Student: The target is a RelE/ParE family toxin from a type II toxin-antitoxin system in Actinomycetota. Its sequence is: MTYSIELTPGARRALTHDLPEAIAVACWNFISGDLAEHPYRVGSSLRDEHLGRYAARRGEFRIIYEIHDQVVVVRVVSIRHRRDVYRPR

The starting design is a 92-residue minibinder: KKKRKEILYYFIINAMREFRKLLKERKVEKAKEYAIKVLKKYLEMGGSFASAVDVLDEMSKELKKILGDEKEKGKFFNEVMSELFKIYEERQ

A model of the two together, with the target as the first chain:
């Protein structure tokens, strides 16, 4: 089952303005692919379990999202460029 | 005031009118094809990527409003957004 994607205004701004182009492309490919198809698998529930939010991290970005099963929607709450992405392992 | 900004404005208003018409006629695939065409042209005319995505968001909201179908809204948004990112990547 593939979830519909909703973006908050902040998440949309990140994808269209804040993130470097290559990262924004990779981020959208993740959101519209693996995240939309397997939202419980690709991320982890945040430590504060009362919020029902999840975080997924891929390379240079971290996504906070909600899963709304009743309407089959993944709501992308925020997208952040990882502060440490310029420190490769 | 800029003539290009005014041209882009009227281009979008006219495009939204046609988009709504296609949806009211239940021509969902035609509406999707039209949206991709319009947003590609908008970018060619000098519209920004951020503004194109804002228009896409408005189109998806109109689609849900007219069709009442969250699943179709989601398919529409994902497919058109992916097409826009292909164009964005190609502009490098």
């Amino acid at each position: 089952m593939t979830y519909s994607i909703e973006l908050t205004p902040g998440a949309r701004r990140a994808l269209t303005h804040d993130l470097p182009e290559a990262i924004a492309v990779a981020c959208w490919n993740f959101i519209s692919g693996d995240l939309a198809e397997h939202p419980y698998r690709v991320g982890s529930s945040l430590r504060d379990e009362h919020l029902g939010r999840y975080a997924a991290r891929r390379g240079e970005f971290r996504i906070i999202y909600e899963i709304h099963d009743q309407v089959v929607v993944v709501r992308v709450v925020s997208i952040r460029h990882r502060r440490d992405v310029y420190r490769p392992r | 005031k800029k003539k290009r900004k005014e041209i882009l404005y009227y281009f979008i208003i006219n495009a939204m009118r046609e988009f709504r018409k296609l949806l009211k006629e239940r021509k969902v695939e035609k509406a999707k094809e039209y949206a991709i065409k319009v947003l590609k042209k908008y970018l060619e005319m000098g519209g920004s990527f951020a503004s194109a995505v804002d228009v896409l968001d408005e189109m998806s909201k109109e689609l849900k409003k007219i069709l009442g179908d969250e699943k179709e809204k989601g398919k529409f948004f994902n497919e058109v957004m992916s097409e826009l990112f292909k164009i964005y990547e190609e502009r490098q």

Where does it sit?

Tutor: Against a mostly helical target surface carrying Arg12, Thr16, Glu21 and a hydrophobic patch of Leu15, Ala24, Val25 and Trp28, and along the neighboring strand from Ser4 to Leu7. The binder uses helices 3 and 4. The structures and binding effects are plausible, but all are computed rather than measured.

Student: What do G74H and F76V in helix 4 do?

Tutor: Predicted binding is stronger, so this becomes the working design. Gly74 only grazes target Ser4, whereas His74 rests against it. Binder Asn78 gains a hydrogen bond to the target's Ile5 backbone, while Gln92 loses its bond to target Glu21. Position 76 makes no steady contact, so histidine seems the likelier contributor, though neither mutation is isolated.

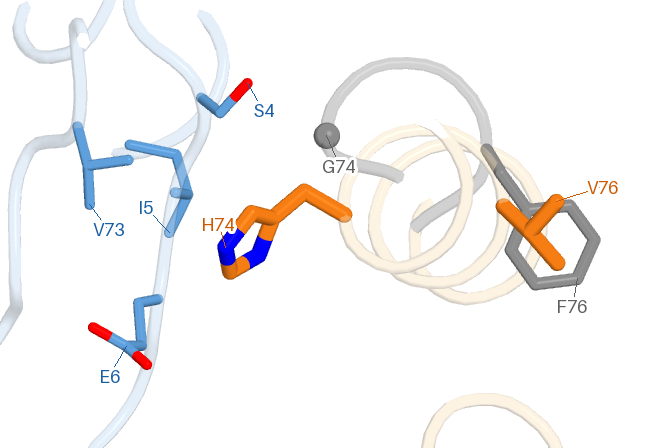
G74H and F76V, old side chains gray and new ones orange, with target Ser4, Ile5, Glu6 and Val73 in blue. Dashes in these pictures mark polar contacts in a single prediction; only those that persist from model to model count as bonds in the text.

Student: And S82Y with Y88H?

Tutor: The pair is computed to be very unfavorable. Ser82 hydrogen-bonds to target Trp28, which Tyr82 hardly reaches, while His88 keeps tyrosine's contact with target Glu21. The lost bond may explain it.

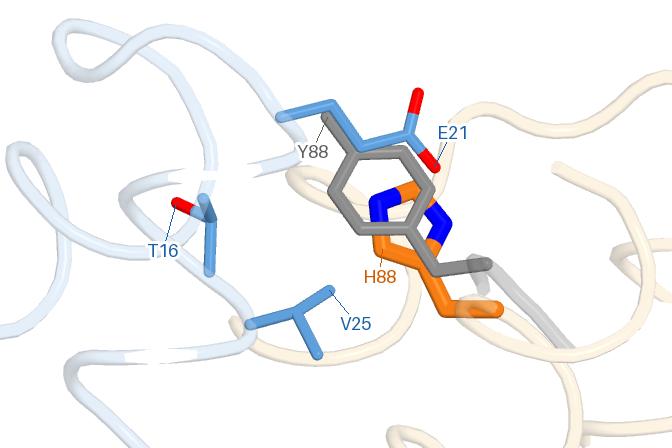
Y88H with target Thr16, Glu21 and Val25.

Student: What about F77L?

Tutor: Predicted binding is weaker. Phe77 lies against target Leu7; Leu77 meets target Arg12 instead, and the binder shifts, losing helix 3 contacts with target Thr16 and Arg12. The larger ring probably keeps the binder seated on the strand.

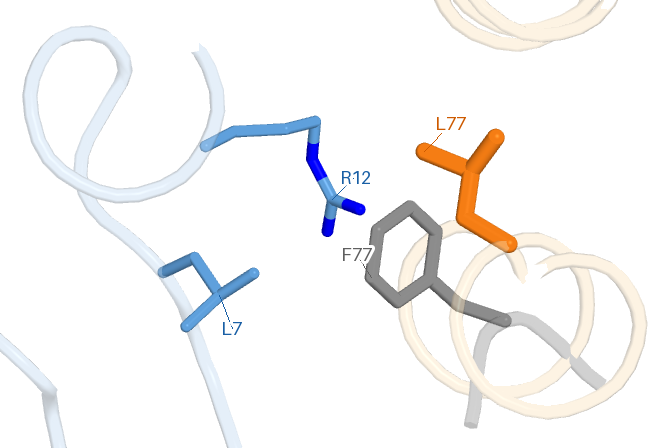
F77L with target Leu7 and Arg12.

Student: M81F together with S82Y?

Tutor: Predicted binding is far weaker. Met81 and Ser82 both engage target Trp28, and two aromatic replacements may crowd it, but this design cannot be placed reliably, so its contacts are unknown.

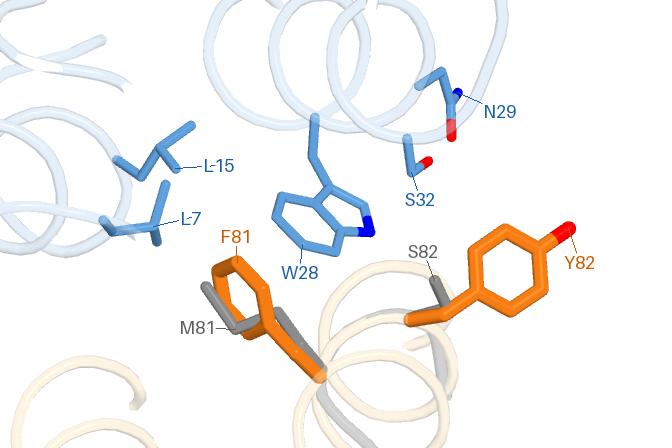
M81F and S82Y overlaid on the earlier pose, around target Trp28, Asn29 and Ser32.

Student: What does A50L do in helix 3?

Tutor: Predicted binding is essentially unchanged, and Ala50 stays. Either side chain touches target Thr16, so the extra bulk finds no new partner, and binder Asn78 loses its bond to the target backbone.

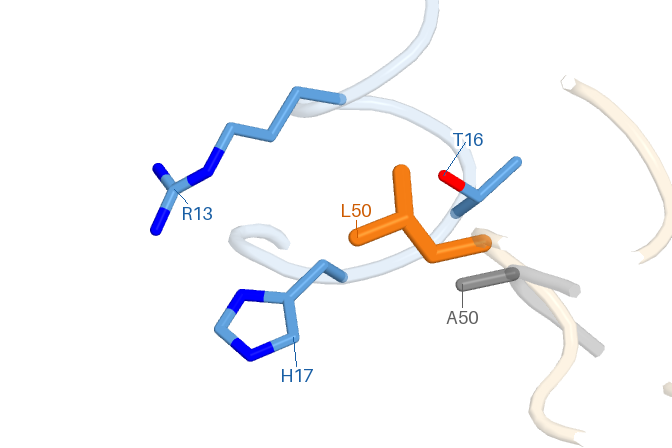
A50L with target Arg13, Thr16 and His17.

Student: How about F85L, Y88H and E89L?

Tutor: Together they are computed to be strongly unfavorable. Phe85 spans the target's hydrophobic patch, but Leu85 lets go of its Leu15 and Ala24. His88 adds a hydrogen bond to target Glu21, and Leu89 extends to target Glu21 and Ala22. Those gains may not repay the missing ring, though the effects cannot be separated.

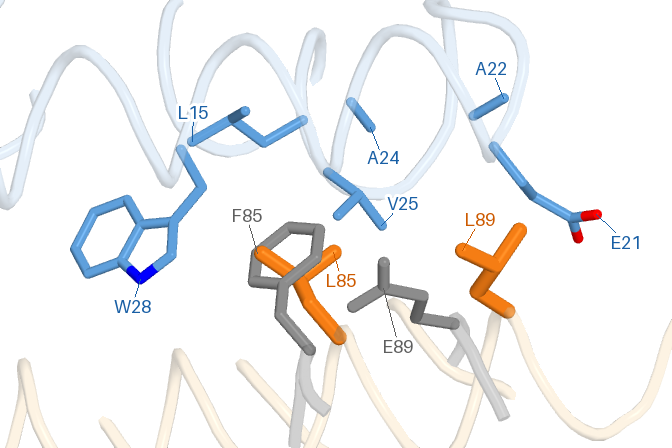
F85L and E89L with target Leu15, Glu21, Ala22, Ala24, Val25 and Trp28.

Student: And Y88V?

Tutor: This mutation is computed to be favorable and joins the working design. Near the end of helix 4, Tyr88 leans on target Glu21; Val88 keeps that contact and adds target Val25. A compact nonpolar side chain seems to suit the rim of the patch.

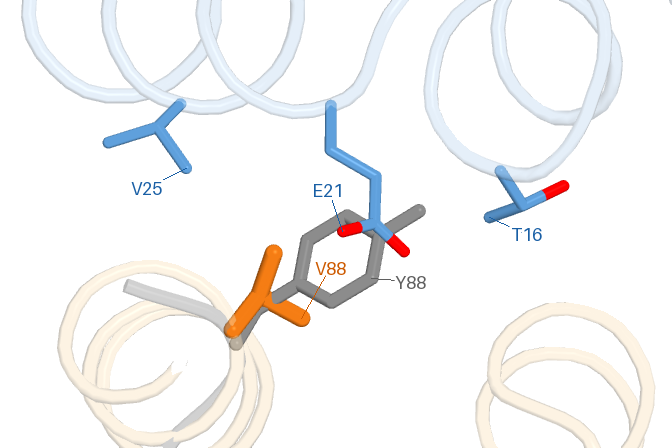
Y88V with target Thr16, Glu21 and Val25.

Student: What happens with F85M?

Tutor: Predicted binding weakens. Met85 reaches the same patch residues as phenylalanine, although binder Ala50 slips off target Thr16. Perhaps a rigid, flat ring fills the patch better than a flexible chain.

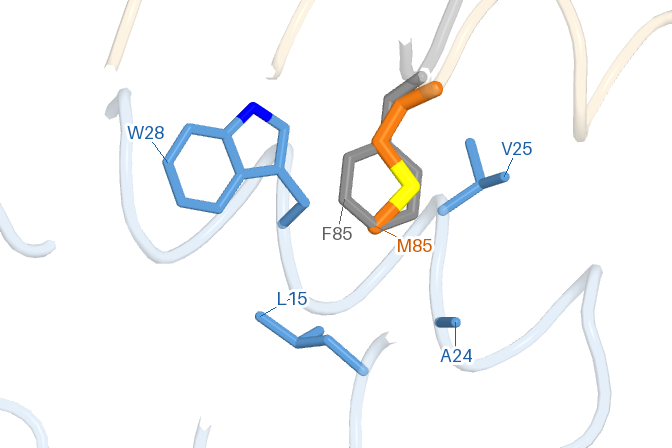
F85M with target Leu15, Ala24, Val25 and Trp28.

Student: And D57H combined with F85M?

Tutor: Predicted binding is much weaker. Asp57 in helix 3 forms a salt bridge with target Arg12, and removing it may compound the loss of the ring. No dependable placement emerges to check that.

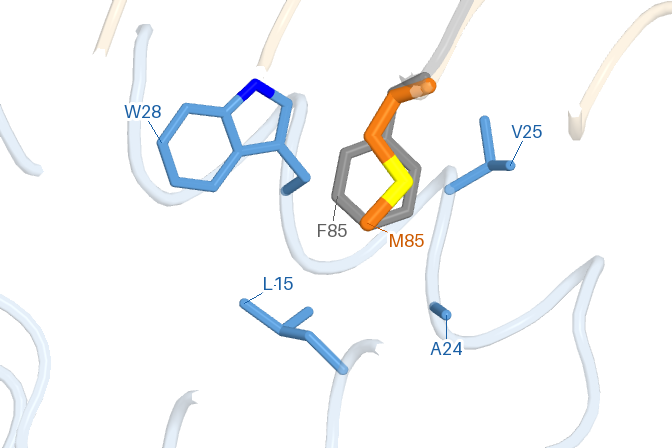
F85M in the paired design, with target Leu15, Ala24, Val25 and Trp28.

Student: What about D54E?

Tutor: The computed effect is neutral, so Asp54 remains. Both acids form a salt bridge with target Arg12, which apparently tolerates the extra length.

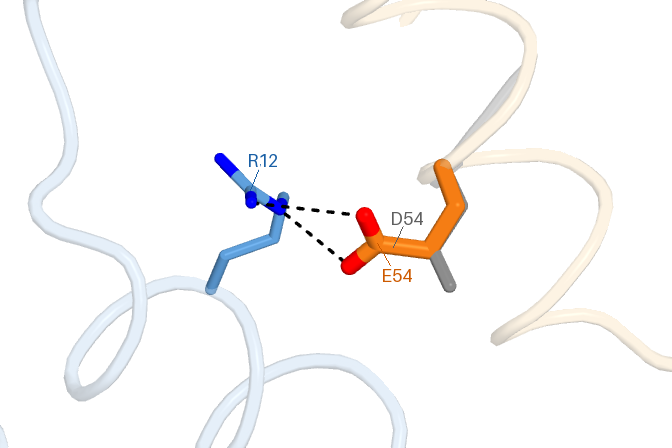
D54E with target Arg12.

Student: M81I, S82M and V88P?

Tutor: They are computed to be highly unfavorable, with no trustworthy bound arrangement. Met82 lacks the hydroxyl that bonds to target Trp28, Ile81 changes the shape beside that ring, and proline could disrupt helix 4. Any of these might be responsible.

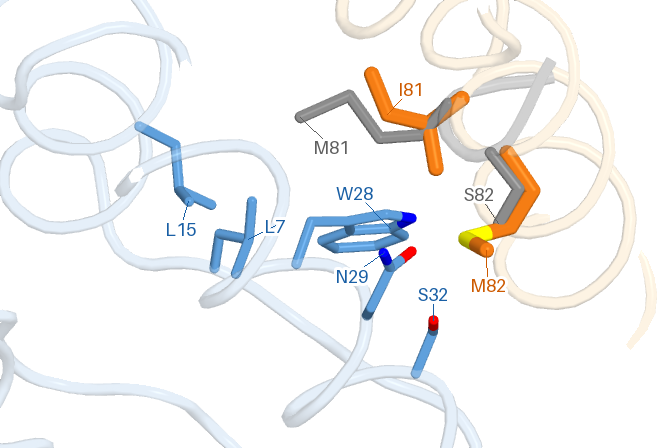
S82M and M81I overlaid on the earlier pose, around target Leu7, Leu15 and Trp28.

Student: What do E89R and R91N do?

Tutor: They weaken predicted binding. Arg89 touches target Val25 as glutamate does, and position 91 has no lasting target contact either way. The contacts don't explain this result.

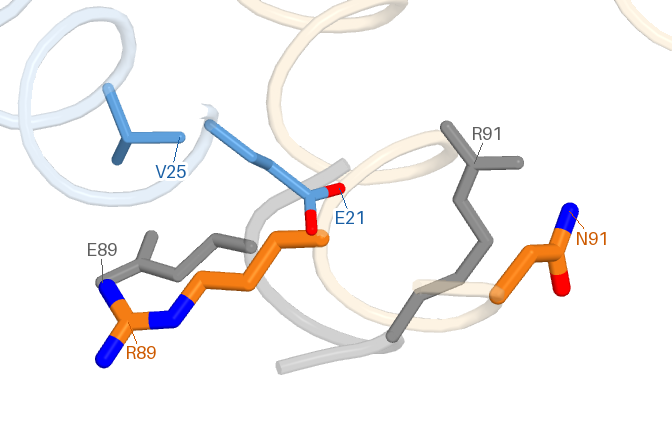
E89R and R91N with target Glu21 and Val25.

Student: And F49Y with A50I?

Tutor: Predicted binding becomes far weaker. Both positions still meet target Thr16, and Ile50 adds target His17, while binder Gln92 leaves target Ala22. Tyrosine's hydroxyl or isoleucine's branching near the helix backbone might fit poorly, but the contacts offer no clear cause.

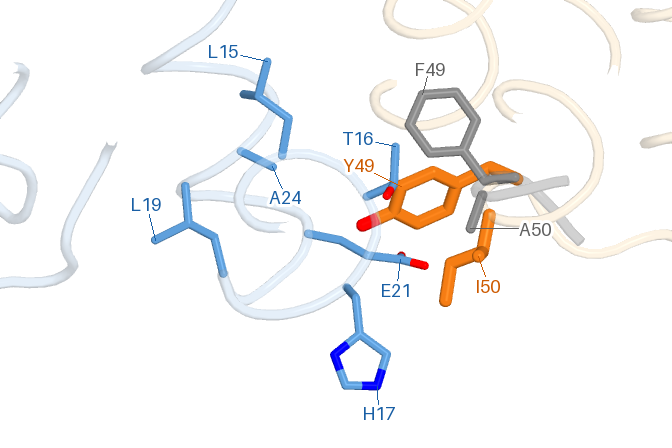
F49Y and A50I around target Leu15, Thr16 and His17.

Student: What about E89F?

Tutor: It is computed to be very unfavorable. Phe89 retains glutamate's contact with target Val25, but binder Val88 loses its own, suggesting that the ring displaces its neighbor.

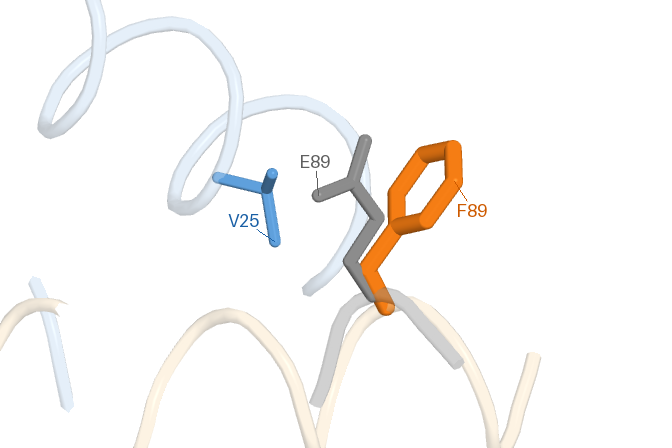
E89F with target Val25.

Student: How do F49L, A50L and S82T fare?

Tutor: Predicted binding is stronger, and all three enter the working design. Leu49 stays on target Thr16, Leu50 extends from Thr16 to the target's loop residue His17, and Thr82 preserves serine's hydrogen bond to target Trp28. Binder His74 also gains a hydrogen bond to target Glu6. A50L alone is neutral in an earlier design, so the benefit may come from the other mutations or the combination.

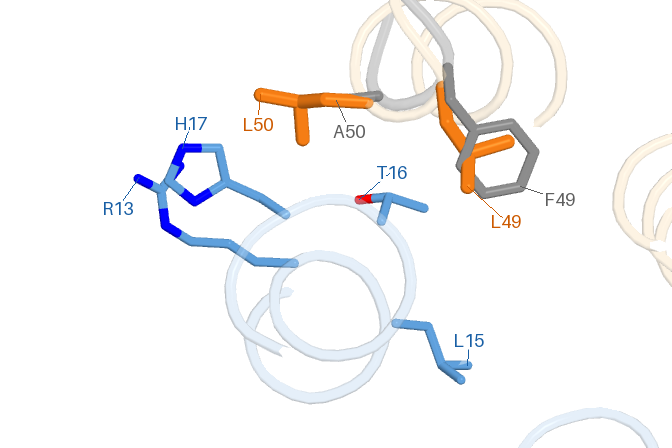
A50L and F49L with target Arg13, Leu15, Thr16 and His17.

Student: L23V, F85M and E89A?

Tutor: Predicted binding is about the same, and they are not kept. Position 23 in helix 1 has no steady target contact, Met85 loses target Ala24, and Ala89 still touches target Val25. A new salt bridge from binder Arg91 to target Glu21 may offset methionine's cost.

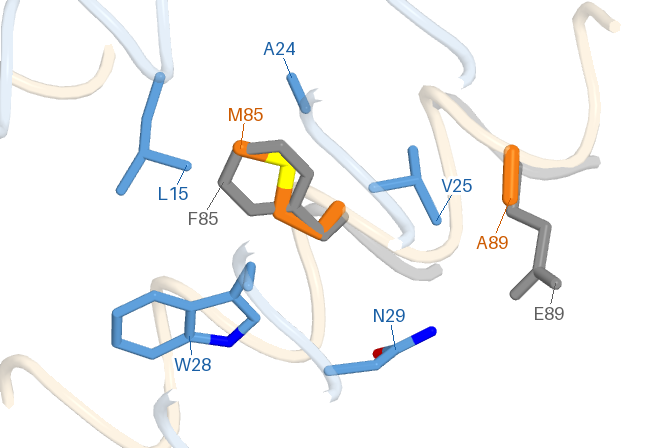
F85M and E89A with target Leu15, Ala24, Val25, Trp28 and Asn29.

Student: And D57H by itself?

Tutor: It is computed to be neutral, and Asp57 stays. His57 still lies against target Arg12 without the salt bridge. That bridge seems dispensable in this design, perhaps because binder Asp54 also pairs with the arginine.

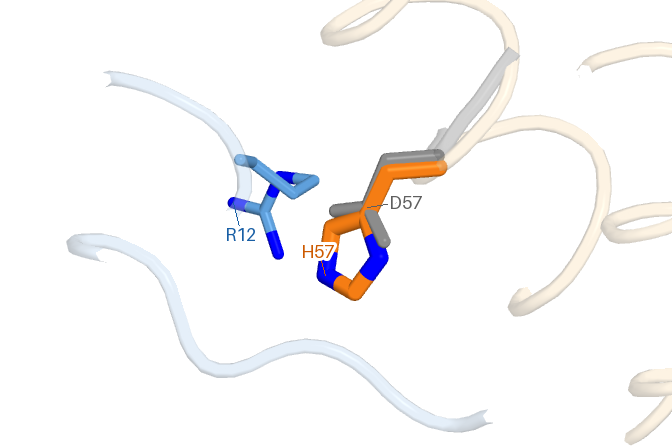
D57H with target Arg12.

Student: Which design is best overall?

Tutor: The one carrying F49L, A50L, G74H, F76V, S82T and Y88V, whose predicted binding is far stronger than the starting design's: KKKRKEILYYFIINAMREFRKLLKERKVEKAKEYAIKVLKKYLEMGGSLLSAVDVLDEMSKELKKILGDEKEKHKVFNEVMTELFKIVEERQ

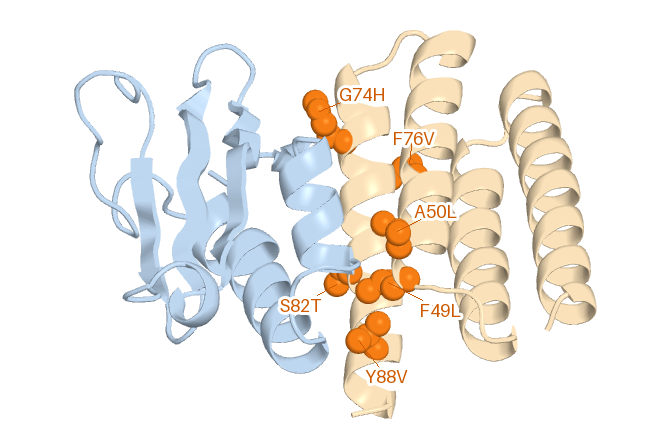
The final complex, target pale blue and binder pale orange, with mutated side chains as orange spheres.

Student: So what does this target want from a binder?

Tutor: The predictions favor aromatic anchors on helix 4: Phe77 on target Leu7 and Phe85 across the hydrophobic patch. Beside target Trp28, they favor Met81 and a small hydroxyl side chain at 82, with compact Val88 on target Val25. His74 along the target strand and Leu49 and Leu50 at target Thr16 belong to favorable combinations. An acid at binder position 54 pairs with target Arg12, while 57 can accept histidine when Phe85 is present.

They argue against replacing either anchor ring with an aliphatic chain, against phenylalanine at 89, and, from combined mutations only, against bulk at 82, proline at 88, or Tyr49 with Ile50.